# Substitutions in a nanobody directed at an anti-sigma factor antagonist

The target was an anti-sigma factor antagonist from *Sphaerisporangium*.

Target sequence: MGHSLHRPAEKLLGGKGCTSMPASQHGPHVEIRVERLEHCTVLRVLGELDFQGTPMFYAHIDGAWASDQGGPRLVIDLHEMRFCDSAGLGALVYAFNQVTSAKGRLLLAAVPVHLRRRMRISGLERHLESRETVEQAVNELCEP

Starting nanobody, numbered sequentially along the chain: EVQLVESGGGLVQAGGSLRLSCVASGITLSDNFLAWYRQPPGNERDWVATIHGDITFYADSVKGRFTVSRDNAKNTLYLQMNSLEPEDTATYYCWDVDYDIWGQGTLVTVSS

All structures and outcomes described here were computed predictions, and none was verified by measurement.

## CDR1 and CDR2 against the target helix

Introducing F33L+I55T was predicted to lower binding greatly relative to the starting design. In the binder's CDR1, Phe33 had rested against target Leu89, Gly90, Val93 and Leu124, whereas Leu33 reached only the two leucines. In CDR2, Ile55 had met target Val93 and Asn97, and Thr55 kept only Val93. The pose also shifted. Poorer coverage of this largely nonpolar surface was a plausible cause, although the effects of the two substitutions could not be separated.

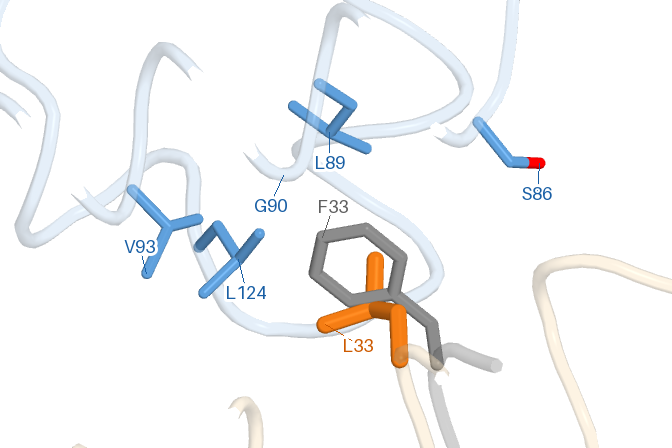
Binder substitution F33L, with the old side chain in gray, the new one in orange, and target Ser86, Leu89, Gly90, Val93 and Leu124 in blue. Only one of the repeated predictions is pictured each time, with dashes for its possible hydrogen bonds; the description keeps to bonds found in a majority of the models.

Predicted binding, given F33L+I55Q, dropped far below that of the starting design. The binder could not be placed reliably on the target, so no new contacts could be assigned. Like the previous variant, this one removed the aromatic ring at binder position 33 and put a polar side chain at position 55, a combination that may have suited the surface around target Val93 poorly.

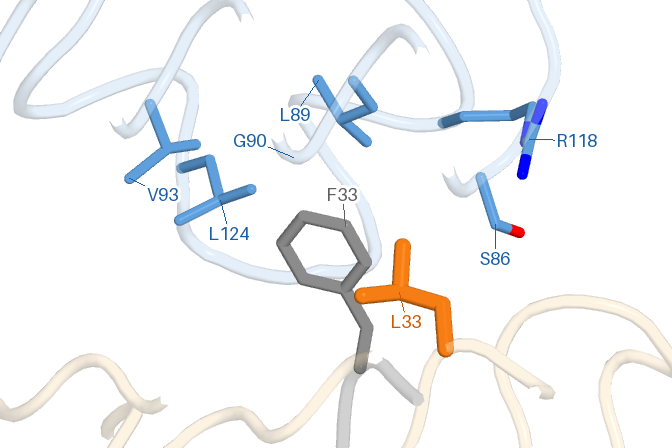
Binder substitution F33L, shown with target Ser86, Leu89, Gly90, Val93, Arg118 and Leu124.

For G53R, the computed affinity went up. Neither glycine nor arginine at this CDR2 position held a persistent contact with the target in this comparison, so the contacts did not explain the gain. Replacing glycine generally restricts backbone motion, which might have steadied the loop. G53R was carried forward in the best design so far.

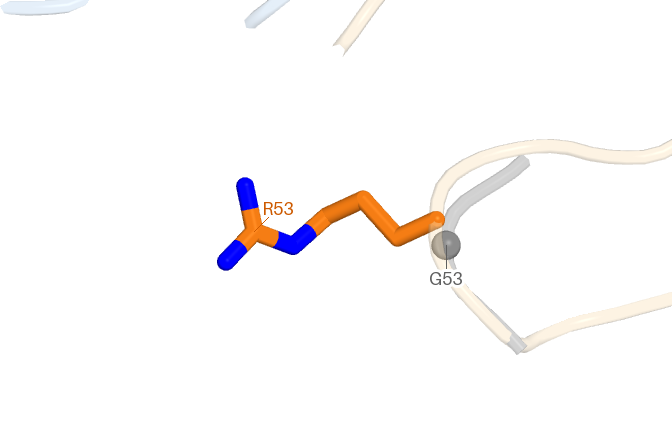
Binder substitution G53R, with no target residue near enough to be drawn.

Compared with the best design so far, the H52F variant was predicted to bind more weakly. His52 in the binder's CDR2 lay against target Gly90, and Phe52 did the same. A glycine in a helix leaves a flat patch that either ring can cover. The substitution removed the ring's ability to form hydrogen bonds, but no change in contacts accounted for the loss, and histidine was retained.

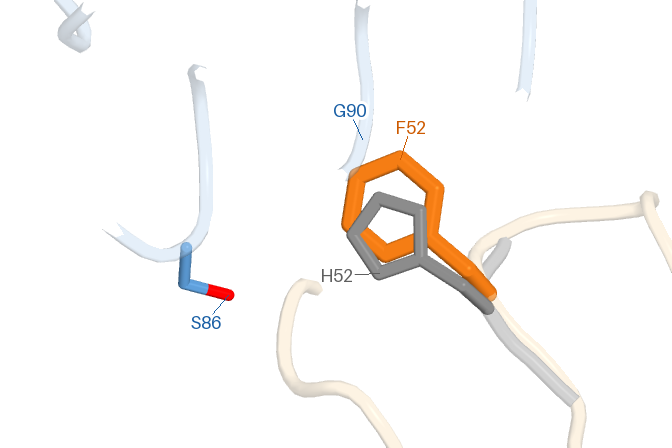
Binder substitution H52F, shown with target Ser86 and Gly90.

The modelled consequence of H52F+D98A for complex formation was a loss. Binder Phe52 again lay against target Gly90. In CDR3, Asp98 had formed a hydrogen bond with target Ser86 and a salt bridge with target Arg118, whereas Ala98 only grazed Ser86. Losing those polar interactions could have been costly, but H52F alone had also been unfavorable, so the share due to D98A was unclear.

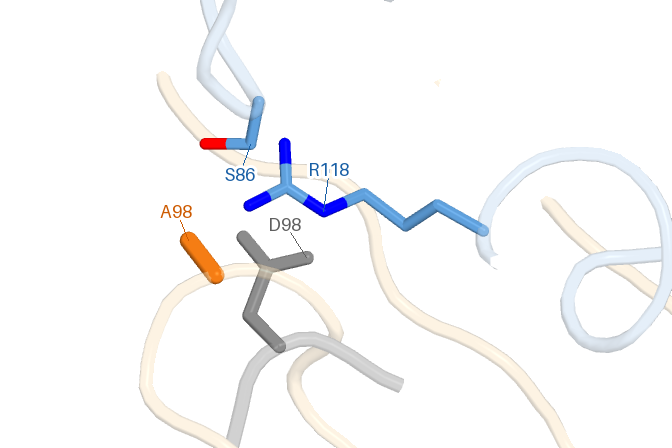
Binder substitution D98A, shown with target Ser86 and Arg118.

Introducing T50V+A59G into CDR2 was predicted to lower binding sharply. Binder Thr50 had formed a hydrogen bond with the backbone of target Ser122, while Ala59 had no lasting target contact. The variant yielded no dependable bound arrangement. Valine resembles threonine in shape but lacks its hydroxyl group, and glycine can loosen a backbone, so either substitution might have contributed. Neither was kept.

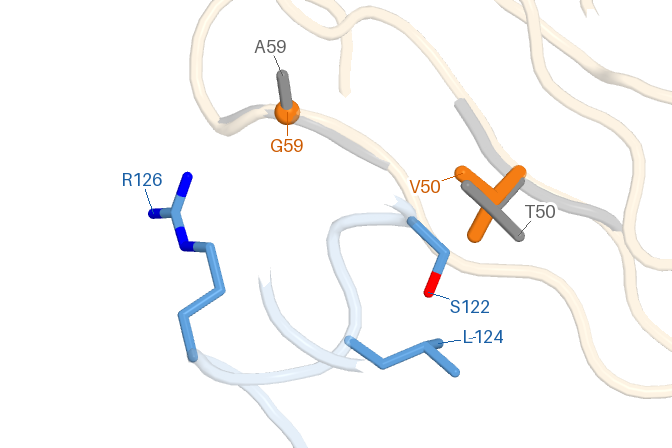
Binder substitutions T50V+A59G laid onto the earlier design's pose, with target Ser122, Leu124 and Arg126.

## CDR3 and its neighbors near target Ser86, Arg117 and Arg118

Predicted binding, given F33I+V97D, rose. In a shifted pose, binder Ile33 retained the contacts with target Leu89, Gly90 and Leu124, gave up Val93, and made a hydrogen bond from its backbone to target Ser86. In CDR3, Val97 had touched target Ser122. Asp97 instead sat against Ser86, hydrogen-bonded to it and formed a salt bridge with Arg118, while binder Asp98 lost its equivalent bonds. Binder Tyr37 also gained close contact with target Ile121, and binder Thr50 with Ser122 and Leu124.

Moving the acidic partner of Arg118 by one position may have let the binder settle more closely, although neither substitution was tested alone. Both were carried forward with G53R.

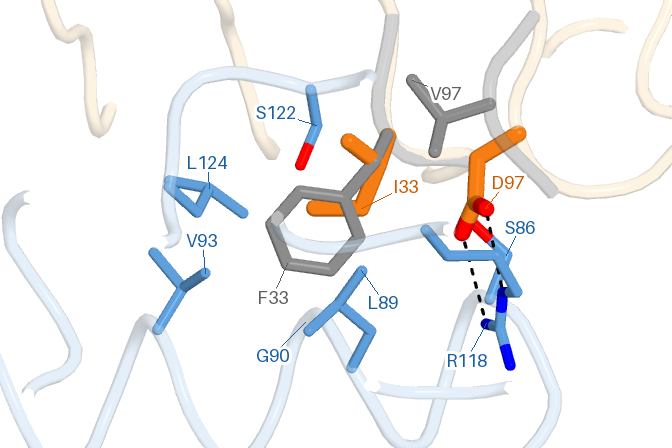
Binder substitutions F33I+V97D, with the old binder laid onto the new pose beside target Ser86, Leu89, Gly90, Val93, Arg118, Ser122 and Leu124.

For D100Y, the computed affinity went down. Asp100 in the binder's CDR3 had formed a salt bridge with target Arg117, whereas Tyr100 leaned against target Arg118 and hydrogen-bonded to it. Elsewhere, binder Trp47 lost its hydrogen bond to the backbone of target Ser122, and both Trp47 and Thr50 lost packing against that residue. The new tyrosine contacts apparently did not make up for the missing charge pair and the looser fit.

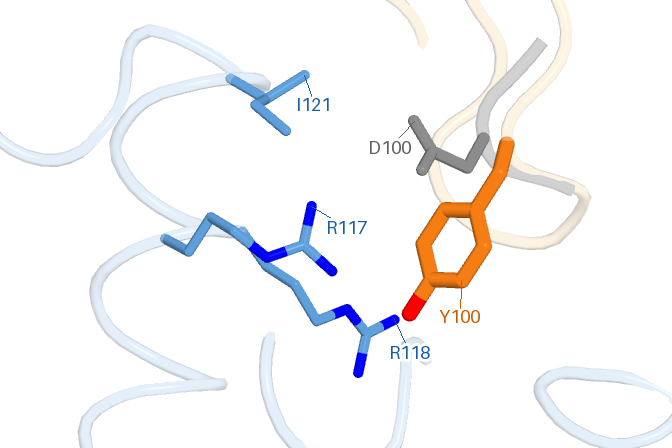
Binder substitution D100Y, shown with target Arg117, Arg118 and Ile121.

The D98A variant and the best design so far were predicted to bind about equally. With binder Asp97 now engaging target Arg118, Asp98 rested against target Ser86 and lay near the similarly charged Asp85. Ala98 made only slight contact with Ser86. Relief of repulsion may have offset the lost packing, or the position may have mattered little in this pose. The substitution was not adopted.

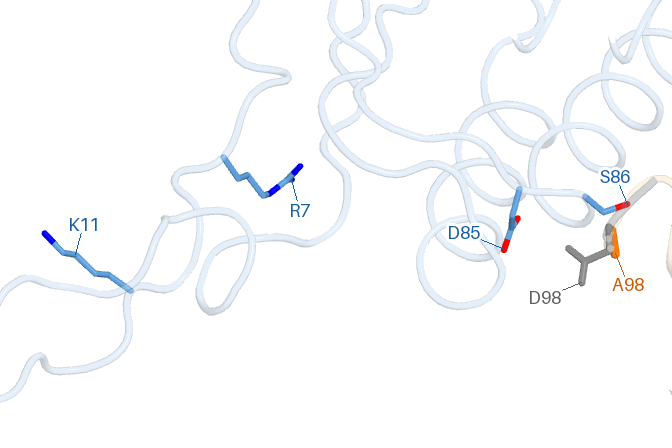
Binder substitution D98A, shown with target Arg7, Lys11, Asp85 and Ser86.

The modelled consequence of F57I+D100S was a large loss of binding. Phe57 in the binder's CDR2 had spanned target Val93, Phe96, Leu124 and His127, but the smaller Ile57 reached only Phe96 and His127. Binder Ser100 lost the salt bridge to target Arg117 and found no stable replacement. Packing was also lost between binder His52 and target Val93, and between binder Asp97 and target Ser86. The variant thus gave up both nonpolar coverage and a charge pair, and either could have contributed.

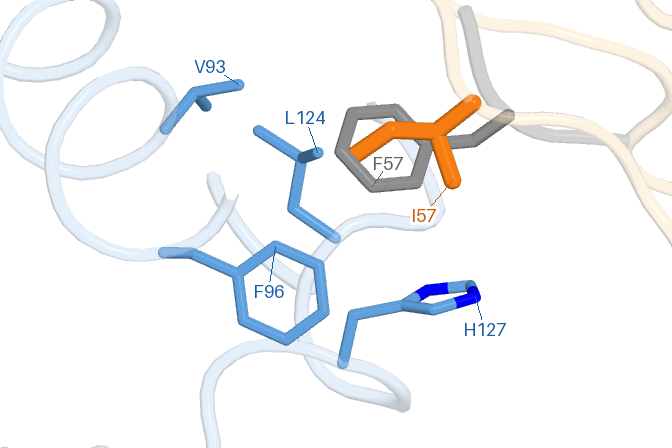
Binder substitution F57I, shown with target Val93, Phe96, Leu124 and His127.

Introducing N32L was predicted to leave binding essentially unchanged. Both asparagine and leucine at this CDR1 position merely brushed target Ser86, which suggested that the side chain had little to engage. Binder Trp102 lost its contact with target Ile121 without an evident net cost. Asn32 was retained.

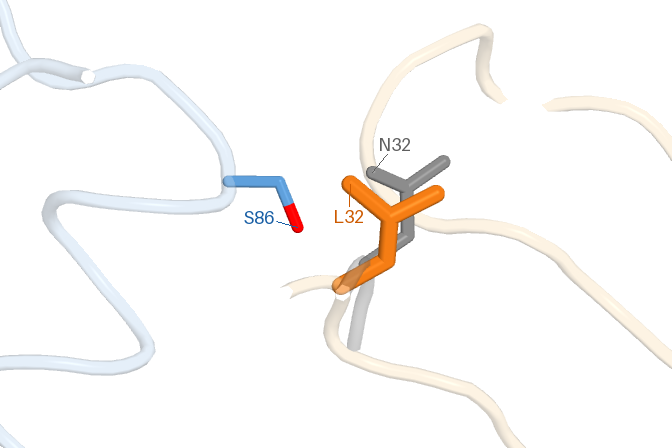
Binder substitution N32L, shown with target Ser86.

Predicted binding, given N32D+D97L, dropped steeply. Binder Leu97 still lay against target Ser86 and Arg118, but its nonpolar side chain could supply neither the hydrogen bond nor the salt bridge of Asp97. The pose shifted, with binder Asp32 grazing target Lys11 instead of Ser86 and binder Asp98 forming a salt bridge to that lysine. Binder Ile33 lost its backbone hydrogen bond to Ser86 and its contact with Gly90. Removing the carboxylate at position 97 was a plausible cause, though the added charge at position 32 may also have drawn the binder out of place.

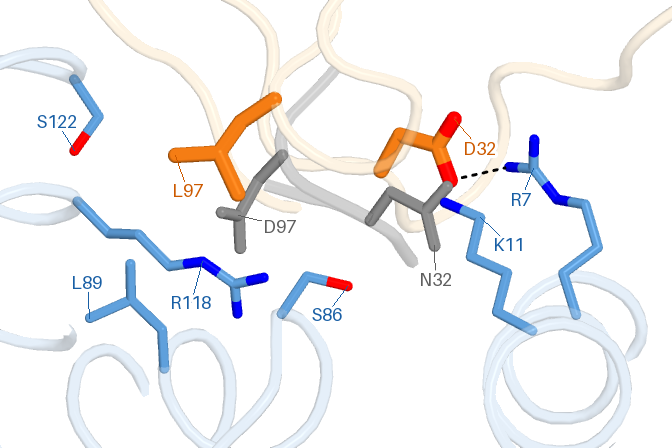
Binder substitutions N32D+D97L, shown with target Arg7, Lys11, Ser86, Leu89, Arg118 and Ser122.

## CDR2 rings near target Gly90 and Phe96

For F57Y, the computed affinity went far down. Binder Tyr57 kept the contacts with target Val93, Leu124 and His127 but lost Phe96, and the pose shifted. Binder Ile33 no longer met target Gly90, His52 lost a hydrogen bond to the Gly90 backbone, and Thr50 parted from target Leu124. New contacts from binder Trp47 to target Arg126 and from binder Asp98 to the Ser86 backbone did not compensate. Because only a hydroxyl group had been added, this mostly nonpolar site appeared to tolerate extra length or polarity poorly.

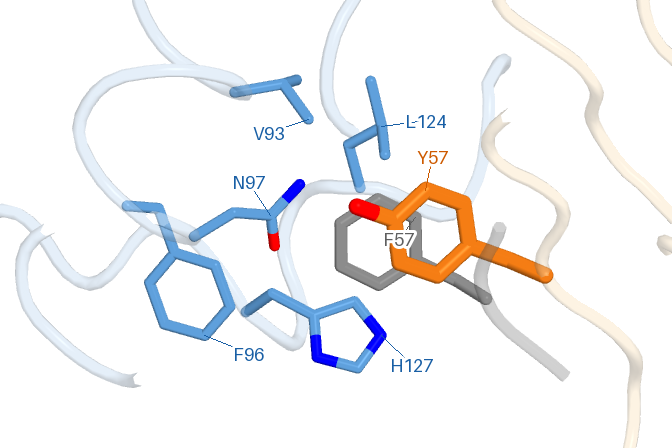
Binder substitution F57Y, shown with target Val93, Phe96, Asn97, Leu124 and His127.

Compared with the best design so far, the D31N+H52F variant was predicted to bind more tightly. Asp31 in the binder's CDR1 had made no consistent contact, whereas Asn31 lightly touched target Phe51, Ser86 and Ala87. Binder Phe52 stayed against target Gly90 but lacked the histidine's hydrogen bond to that residue's backbone and its contact with Val93.

These contacts did not readily explain the gain, although a neutral amide may have approached the target more easily than a carboxylate. H52F had been unfavorable in an earlier design, so its effect may have depended on Asn31 or on the pose adopted after F33I+V97D, or D31N may have outweighed a continuing cost. Both substitutions were carried forward.

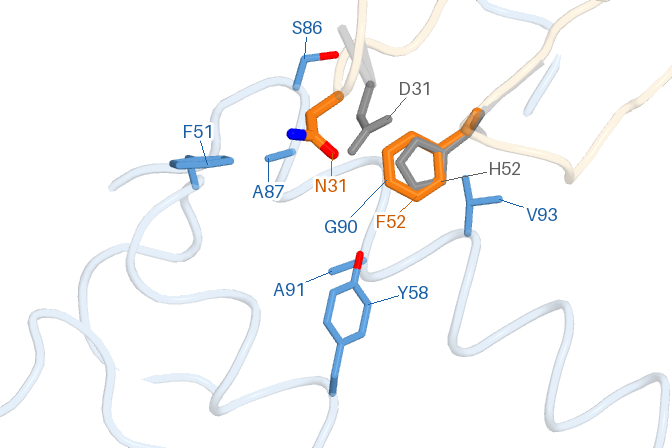
Binder substitutions D31N+H52F, shown with target Phe51, Tyr58, Ser86, Ala87, Gly90, Ala91 and Val93.

The modelled consequence of F57N for complex formation was a large loss. The binder took up a different pose, in which Asn57 abandoned target Val93, Phe96, Leu124 and His127. It instead hydrogen-bonded to the backbones of target Arg120 and Ile121 and lay along Ile121, Ser122 and Gly123. A small polar amide probably could not hold the nonpolar site that phenylalanine had filled, and the variant was set aside.

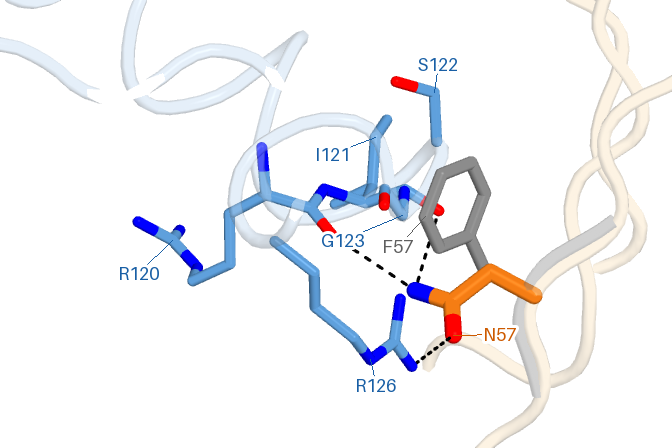
Binder substitution F57N, with the old binder laid onto the new pose beside target Arg120, Ile121, Ser122, Gly123 and Arg126.

## The interface as a whole

The best design overall carried D31N+F33I+H52F+G53R+V97D. It was predicted to bind far better than the starting nanobody, and its interface was modelled with confidence.

Final sequence: EVQLVESGGGLVQAGGSLRLSCVASGITLSNNILAWYRQPPGNERDWVATIFRDITFYADSVKGRFTVSRDNAKNTLYLQMNSLEPEDTATYYCWDDDYDIWGQGTLVTVSS

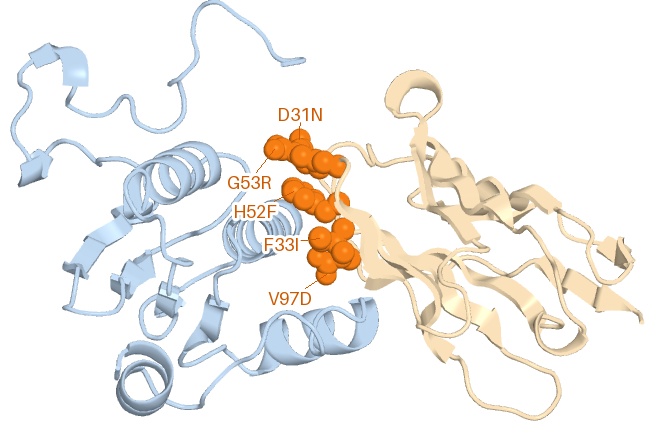
The whole final complex, with the target in pale blue, the binder in pale orange, and side chains that differ from the start as orange spheres.

The predictions favored nonpolar coverage of the target surface formed by Leu89, Gly90, Val93, Phe96 and Leu124. The clearest preference was for phenylalanine at binder position 57, accompanied by Ile33, Ile55 and a ring at position 52 whose best identity remained uncertain. They also favored acidic side chains at binder positions 97 and 100, facing target Arg118 and Arg117, respectively. Binder Tyr37, Trp47 and Thr50 hydrogen-bonded to the target backbone at Ile121 or Ser122, with binder Trp95 and Trp102 packed alongside. In the final model, binder Arg53 lay against target Tyr58 and hydrogen-bonded to it. Binder positions 32 and 98 tolerated leucine and alanine, respectively, once Asp97 was present.

The predictions disfavored every tested replacement of binder Phe57, even tyrosine, and every variant that removed Asp97 or Asp100. On the evidence of paired substitutions only, they also argued against removing the Thr50 hydroxyl and against combining Leu33 with a polar residue at position 55.